Researcher: The target is the divalent-cation tolerance protein CutA from Nitrosomonadaceae.

Target sequence: MSHDPIGNSCPIVSPMDPVIIMTNFPDRVSALALAKELVDQRLAACVNVLSECSSVYRWKNEIEHADEVPVLIKTLSQNYLQVESLVKRMHPYELPEIIAVRVVEGFPGYMQWITDETMPLPDKT

Starting nanobody: QVQLQESGGGLVQPGGSLRLSCIASGRTISDYYVGWFRQVPGKERTFVSGIHPSDGSTYYVNSVKGRFTISRDRAKNTVYLQMNSLKPEDTAVYYCAAGGRKGGSYYWGQGTQVTVSS

Predicted structure:
């Protein structure tokens, strides 16, 4: 039986921990296209494409406003780099927002479903 | 501000080929992320393929991978979509779109009709 020999010495995000990866797209059409690709490739169990939000930020010394479409990507920590790569390939911005937040607790059945839907299918190409 | 005009659509039989062009004016197209989208009447536009301005890397949705090729010609300020082995389900209005600025919307062309029918 293995112990966690260093469990109290650093913050840990296990590869199997669920995460929500967040990005903002300029429009709903491109956000839904990303969502479909993520689910089709089993890189996300679920992708929420939200209602439009107002973003306020500083860009090249000017305060700017934009309407954006927030996207929430439910997946496992181990998939982050693949999700990032796909988002970058489909995102029109030169500096897209791509950040992950850890899911601290969740309904076990839902968490298992995330795992089941984001594991690679065996020996199939 | 960039302005985009698609061309090259038409009627073709299954298995045929078409090349779509997206000609840009006002700005240099190779400075933008360019995506091809398509729309069937009564449905939302869907992504087909994209090309990045920096390294020219490309992406294709699975339904067109191996059949469609996106490319660009800097001298003609044009992005192409070569469509081979066309199927009836490829029938749609095809749009090119240019983006690249944080918080900015896509600039859209007006669309070109592609019809794949016997």
């Amino acid at each position: 039986m293995s112990h966690d020999p260093i469990g109290n010495s650093c913050p840990i995000v296990s590869p199997m921990d669920p995460v929500i990866i967040m990005t903002n797209f300029p429009d709903r059409v491109s956000a839904l296209a990303l969502a479909k690709e993520l689910v089709d490739q089993r890189l996300a169990a679920c992708v929420n494409v939200l209602s439009e939000c107002s973003s306020v930020y500083r860009w090249k010394n000017e305060i700017e406003h934009a309407d954006e479409v927030p996207v929430l990507i439910k997946t496992l920590s181990q998939n982050y780099l693949q999700v990032e790569s796909l988002v970058k390939r489909m995102h029109p911005y030169e500096l897209p927002e791509i950040i992950a937040v850890r899911v601290v607790e969740g309904f076990p059945g839902y968490m298992q479903w995330i795992t089941d839907e984001t594991m690679p299918l065996p020996d199939k190409t | 501000q960039v302005q985009l005009q698609e061309s090259g659509g038409g009627l073709v039989q299954p298995g045929g080929s078409l090349r779509l062009s997206c000609i840009a004016s006002g700005r240099t197209i190779s400075d933008y992320y360019v995506g091809w989208f398509r729309q069937v009447p009564g449905k939302e536009r869907t992504f087909v393929s994209g090309i990045h301005p920096s390294d020219g890397s490309t992406y294709y949705v699975n339904s067109v991978k191996g059949r469609f090729t996106i490319s660009r010609d800097r001298a003609k300020n044009t992005v192409y979509l070569q469509m081979n082995s066309l199927k009836p389900e490829d029938t749609a209005v095809y749009y090119c779109a240019a983006g690249g600025r944080k918080g900015g919307s896509y600039y859209w062309g007006q669309g070109t009709q592609v019809t794949v029918s016997s």

Modeller: All structures and binding outcomes here are predictions from computed complexes, not measurements.

Researcher: Numbering sequentially along each chain, with the starting nanobody as the reference, what does Y59L/G99D do?

Modeller: The design is far inferior by the score, and has no reliable placement on CutA. In the reference, the binder's Y59 in CDR2 hydrogen-bonds to target E37 and Q41 and rests against L86, R89 and M90, all on helices. Leucine keeps some hydrophobic bulk but cannot form those bonds. G99D adds a charge in CDR3, where the glycine only grazes target P92. Either edit could be responsible.

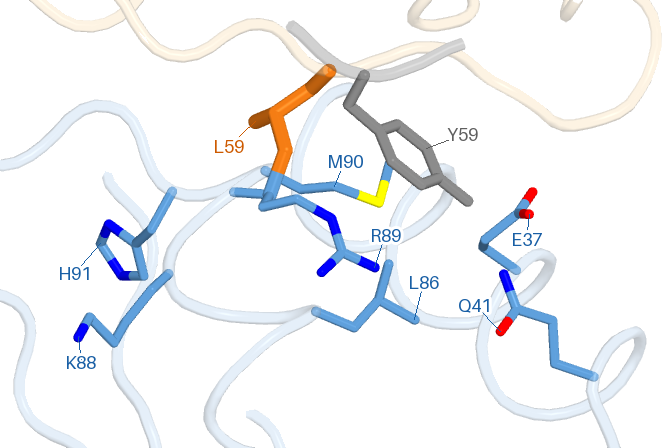
Y59L is shown near target E37, Q41, L86, R89 and M90, with the old side chain gray, the new one orange and target residues blue. Here and below, any dashes link polar atoms that lie close in one sampled model; the description keeps to bonds found in a majority of the models.

Researcher: What about Y33V/K102L?

Modeller: It is predicted to bind much more weakly, with no convincing pose. The binder's Y33 in CDR1 normally hydrogen-bonds to the backbone of target R89 and lies against R89, M90 and P92. Valine is short and has no hydroxyl. In CDR3, K102 lies along target Y57, W59 and Y93, bonds through the backbone to Y57 and forms a salt bridge with E68. Leucine could offer some of that packing, but not the charge.

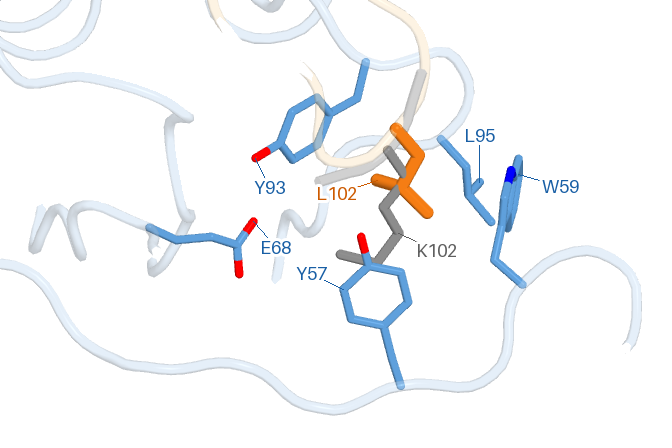
K102L is shown with target Y57, W59, E68 and Y93.

Researcher: How does Y59I/S105T fare?

Modeller: The modelled interface deteriorates sharply, and no dependable pose emerges. Isoleucine, like leucine, lacks the ring and hydroxyl that let the binder's Y59 reach target E37 and Q41 while covering M90. S105T adds only a methyl group to a CDR3 residue that brushes target P26. I suspect the lost tyrosine, though the pairing leaves that open.

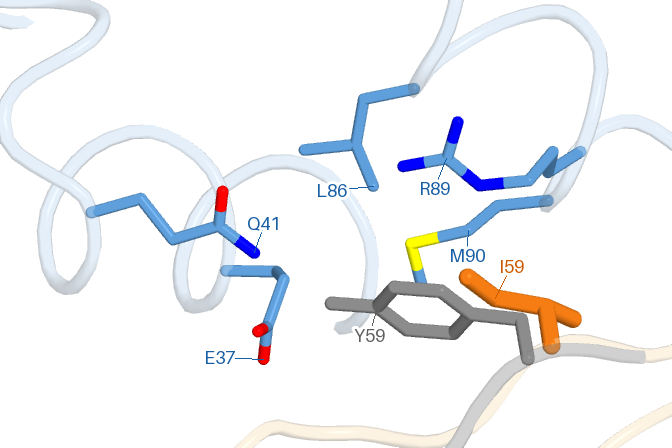
Y59I is shown among target E37, Q41, L86, R89 and M90.

Researcher: And Y33R/S57G?

Modeller: By the score it is far inferior, with no trustworthy complex. Arginine can donate hydrogen bonds, but it replaces the binder's Y33 ring with a flexible, positive side chain next to target R89, which is also positive. S57G may loosen CDR2, at a position that has only faint contact with that same arginine. Their effects cannot be separated.

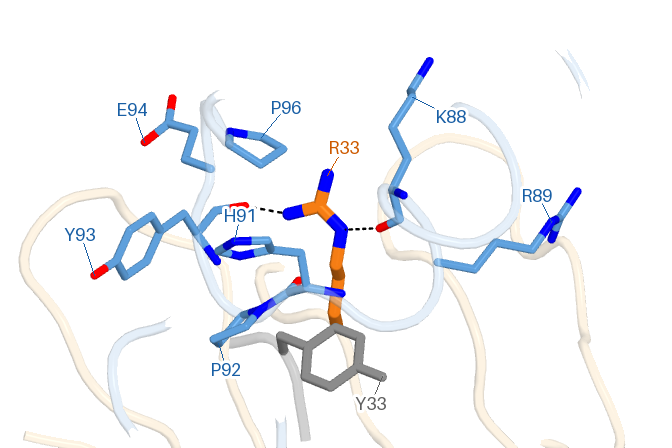
Y33R is shown near target K88, R89, H91 and P92.

Researcher: What happens with P53V alone?

Modeller: This design is predicted to bind more tightly and becomes the reference. Neither proline nor valine at this CDR2 position holds a steady contact with CutA. The gain appears in CDR3, where the binder's Y106 adds target D27 to its packing against P26, S30 and P92. Removing proline's backbone constraint may let the loops settle differently, but the contacts do not establish why it helps.

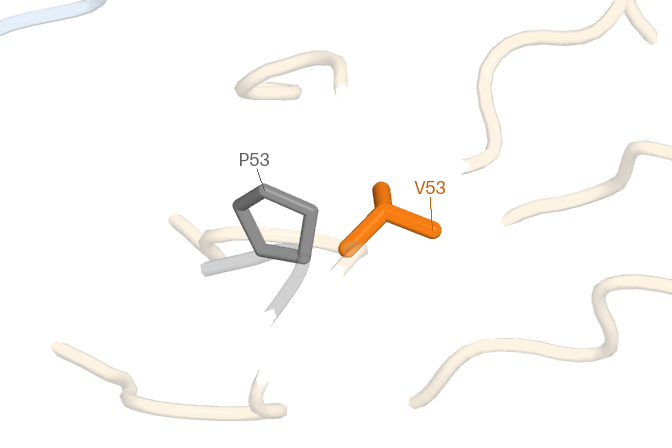
P53V is shown with no target residue close enough to be drawn.

Researcher: With V53 in place, what does G100R/G104A do?

Modeller: The modelled interface deteriorates, so neither edit is kept. In this reference, the binder's G100 only skims target P92 and E94. Arginine adds a glancing contact with Y93 but forms no salt bridge to E94. Alanine at binder position 104 likewise adds a light touch on target Y93 to the one on P26. Both edits restrict the CDR3 backbone, but these faint contacts do not explain the decline.

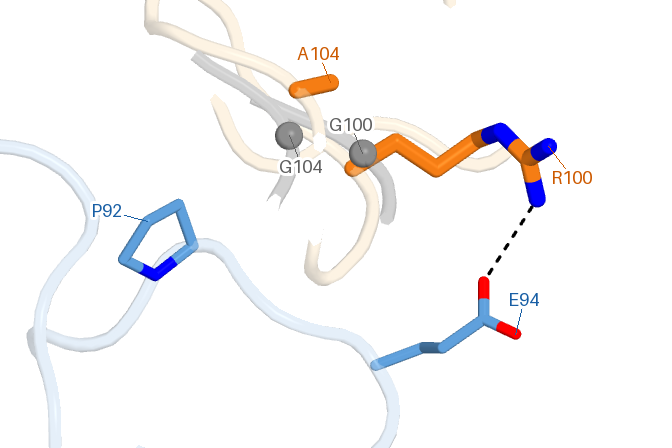
G100R/G104A is shown with target P92 and E94.

Researcher: How about Y33M/Y59R?

Modeller: Predicted binding is much weaker, and the nanobody finds no well-defined position. Both tyrosines that lie against target R89 and M90 are gone. Methionine is hydrophobic but cannot reproduce the hydroxyl bond from the binder's Y33 to the target backbone. Arginine could in principle pair with target E37, yet it is a poor substitute for an aromatic ring against L86 and M90.

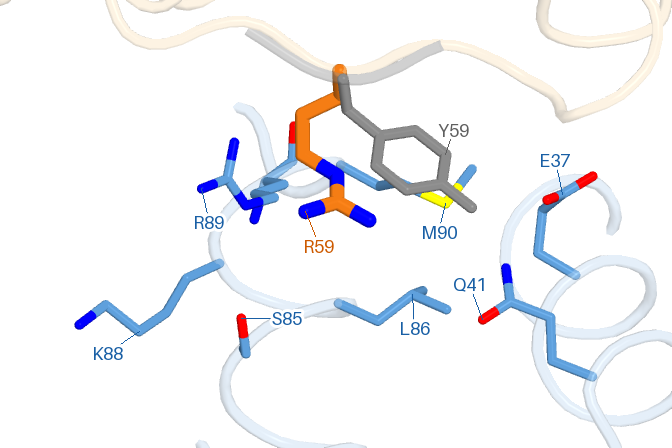
Y59R is laid onto the reference pose beside target E37, Q41, L86, R89 and M90.

Researcher: What is the prediction for Y33E/Y106F?

Modeller: The design is far inferior by the score and cannot be placed with confidence. Glutamate puts a short, charged side chain where the binder's Y33 covers target R89 through P92. Once ionized, it cannot donate a hydrogen bond to a backbone carbonyl. Y106F preserves the ring that meets target P26, D27, S30 and P92, removing only its hydroxyl. Y33E is the more drastic chemical change, but neither edit is isolated.

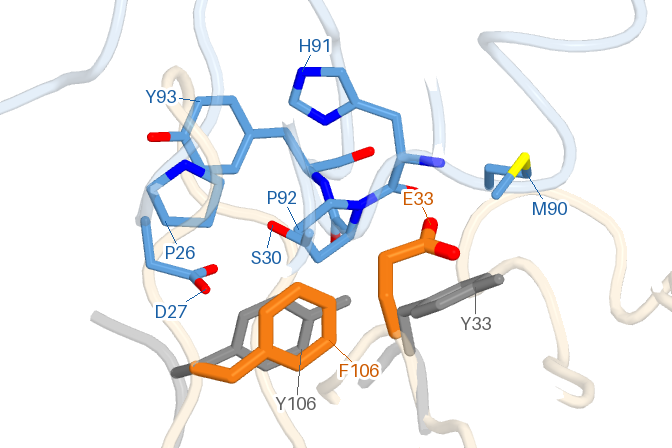
Y33E/Y106F is laid onto the reference pose near target P26, D27, S30, M90 and P92.

Researcher: What does G104A do by itself?

Modeller: The score is essentially unchanged, and the reference stays. The binder's A104 lightly touches target P26 and Y93, while framework W108 loses its packing against target V29. Since alanine is tolerated here, the decline with G100R/G104A probably comes from the arginine, alone or in combination.

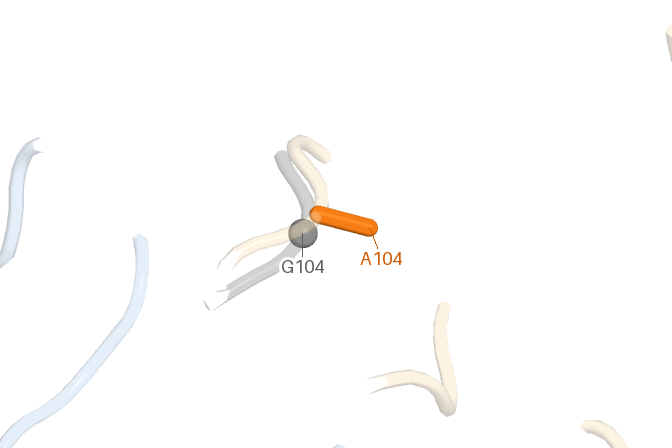
G104A is shown with no target residue within drawing range.

Researcher: And Y33W/T58S?

Modeller: It is predicted to bind more weakly. Tryptophan at binder position 33 retains packing against target P92 but loses R89, M90, H91 and the backbone hydrogen bond. In CDR2, S58 grazes target R89 much as threonine does. Elsewhere, the binder's Y106 gains a hydrogen bond to target S30, while K102 loses its packing against target Y93 and W108 against target V29. The setback is milder than with the other position 33 designs, so an aromatic ring may preserve part of the fit, though the accompanying edits differ.

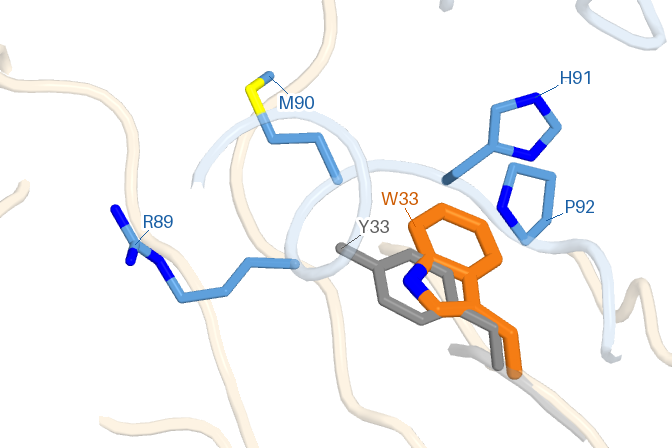
Y33W is shown against target R89, M90, H91 and P92.

Researcher: How does T58Y/G104A compare?

Modeller: It is superior by the score, and both edits join V53 in the new reference. The binder's Y58 still has only marginal contact with target R89, and A104 with P26 and Y93. The binder's G100 gains a backbone-to-backbone hydrogen bond with target P92, while W108 again loses target V29. Because G104A alone is neutral, the benefit seems to require T58Y, although the new ring's own contacts do not account for it.

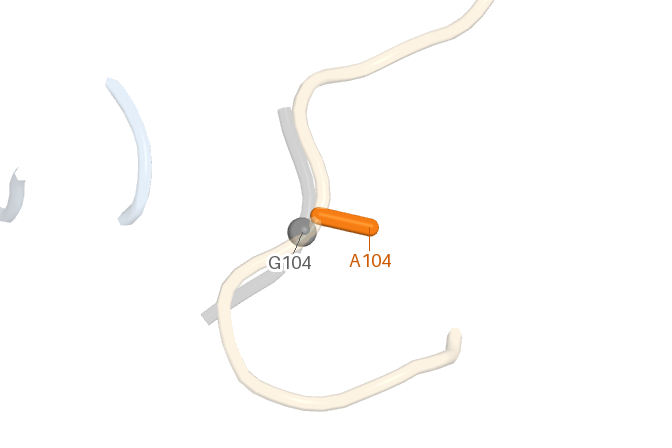
G104A is shown in this design, with no target residue near enough to appear.

Researcher: From there, what does Y58D/G100I do?

Modeller: The modelled interface improves, making this the reference. The binder's D58 makes a backbone hydrogen bond with target R89, where tyrosine only brushes it. The opposite charges may suit each other, but no salt bridge appears. The binder's I100 keeps glycine's backbone bonds to target P92 and E94, and its branched side chain may steady CDR3.

The binder also gains packing from R101 to target W59 and from K102 to target E68, plus a hydrogen bond from Y106 to target S30. Its G103 loses a backbone bond to target Y93. Neither edit can take the credit alone, but position 100 evidently has room for more than glycine.

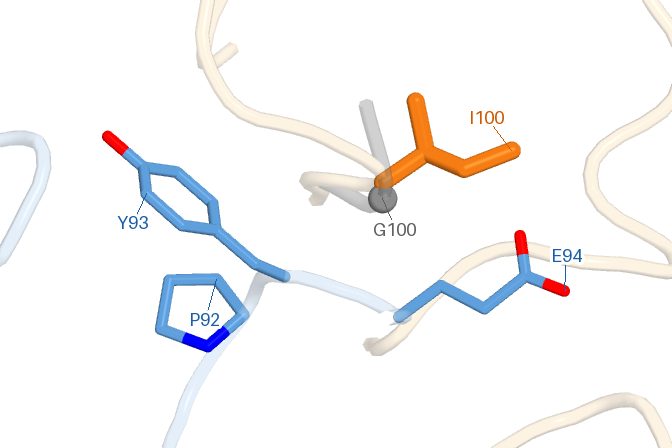
G100I is shown beside target P92, Y93 and E94.

Researcher: What about Y59R/K102S on that reference?

Modeller: It is predicted to bind far more weakly, without a credible pose. The edits disturb separate patches. Arginine replaces the binder's tyrosine on the target helices, while serine has neither lysine's length to lie along target Y57 and Y93 nor its charge to pair with E68. The result does not reveal what serine itself costs.

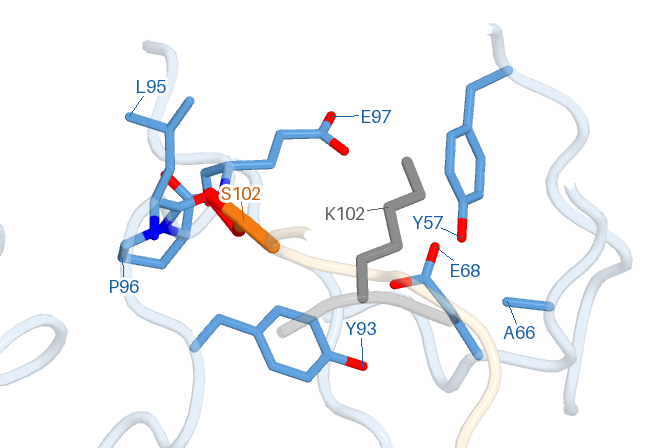
K102S is shown near target Y57, E68 and Y93.

Researcher: How does K102Q/Y106G turn out?

Modeller: The modelled interface deteriorates severely, leaving the pose uncertain. Glutamine retains much of the length of the binder's K102 but cannot form a salt bridge with target E68. Glycine removes the entire Y106 side chain, which covers target P26, D27 and P92 and hydrogen-bonds to S30. Either loss could undermine CDR3.

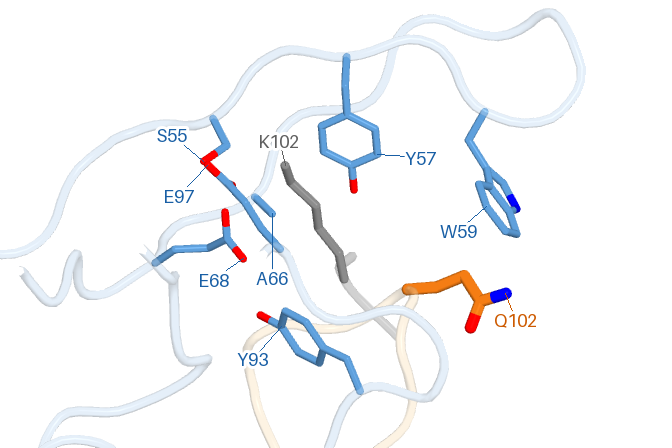
K102Q is laid onto the reference pose near target Y57, W59, E68 and Y93.

Researcher: And Y59R on its own?

Modeller: It is far inferior by the score, again with no reliable placement. This edit is therefore enough to disrupt the predicted complex. Leucine and isoleucine offer hydrophobic packing, and arginine offers hydrogen bonding, yet designs containing any of them fare badly. I infer that the binder's Y59 suits this site by combining a ring against target L86, R89 and M90 with a hydroxyl reaching E37 and Q41.

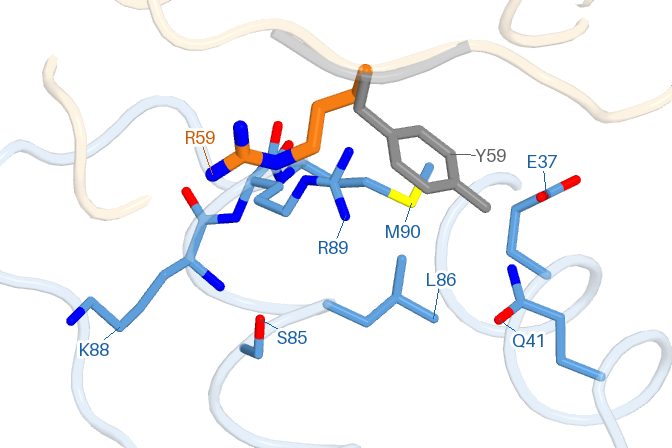
Y59R alone is laid onto the reference pose among target E37, Q41, L86, R89 and M90.

Researcher: Which design is best overall?

Modeller: The reference carrying P53V/T58D/G100I/G104A is far superior to the start by the score, with moderate confidence in its predicted interface.

Its sequence is: QVQLQESGGGLVQPGGSLRLSCIASGRTISDYYVGWFRQVPGKERTFVSGIHVSDGSDYYVNSVKGRFTISRDRAKNTVYLQMNSLKPEDTAVYYCAAGIRKGASYYWGQGTQVTVSS

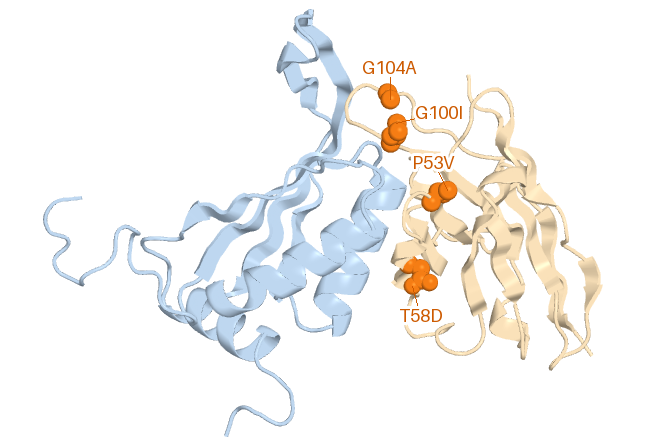
The final complex shows the target in pale blue and the binder in pale orange, with side chains that differ from the start as orange spheres.

Researcher: What does this target want from a binder?

Modeller: The predictions favor tyrosines at binder positions 33 and 59, covering the target surface around R89 and M90 while making hydrogen bonds. In CDR3, they favor a long, positive K102 between target Y57, Y93 and E68, and an aromatic Y106 over P26 and P92. Only Y59 is supported by an isolated edit; the case for the others rests on paired edits and contacts.

The binder's unedited R101 forms a salt bridge with target E64, and H52 bonds to the backbone of target K88. Framework F37, R45, F47, V61 and W108 pack along the target helix bearing V29, S30, A33 and E37.

The predicted gains come around these anchors: valine at binder position 53, and aspartate at 58 together with isoleucine at 100, which preserves the backbone bonds to target P92 and E94. Alanine at 104 is tolerated. The predictions argue against replacing the anchoring tyrosines with aliphatic or charged residues, enlarging Y33 to tryptophan, removing K102's charge, or putting arginine at 100 simply because a target glutamate is nearby.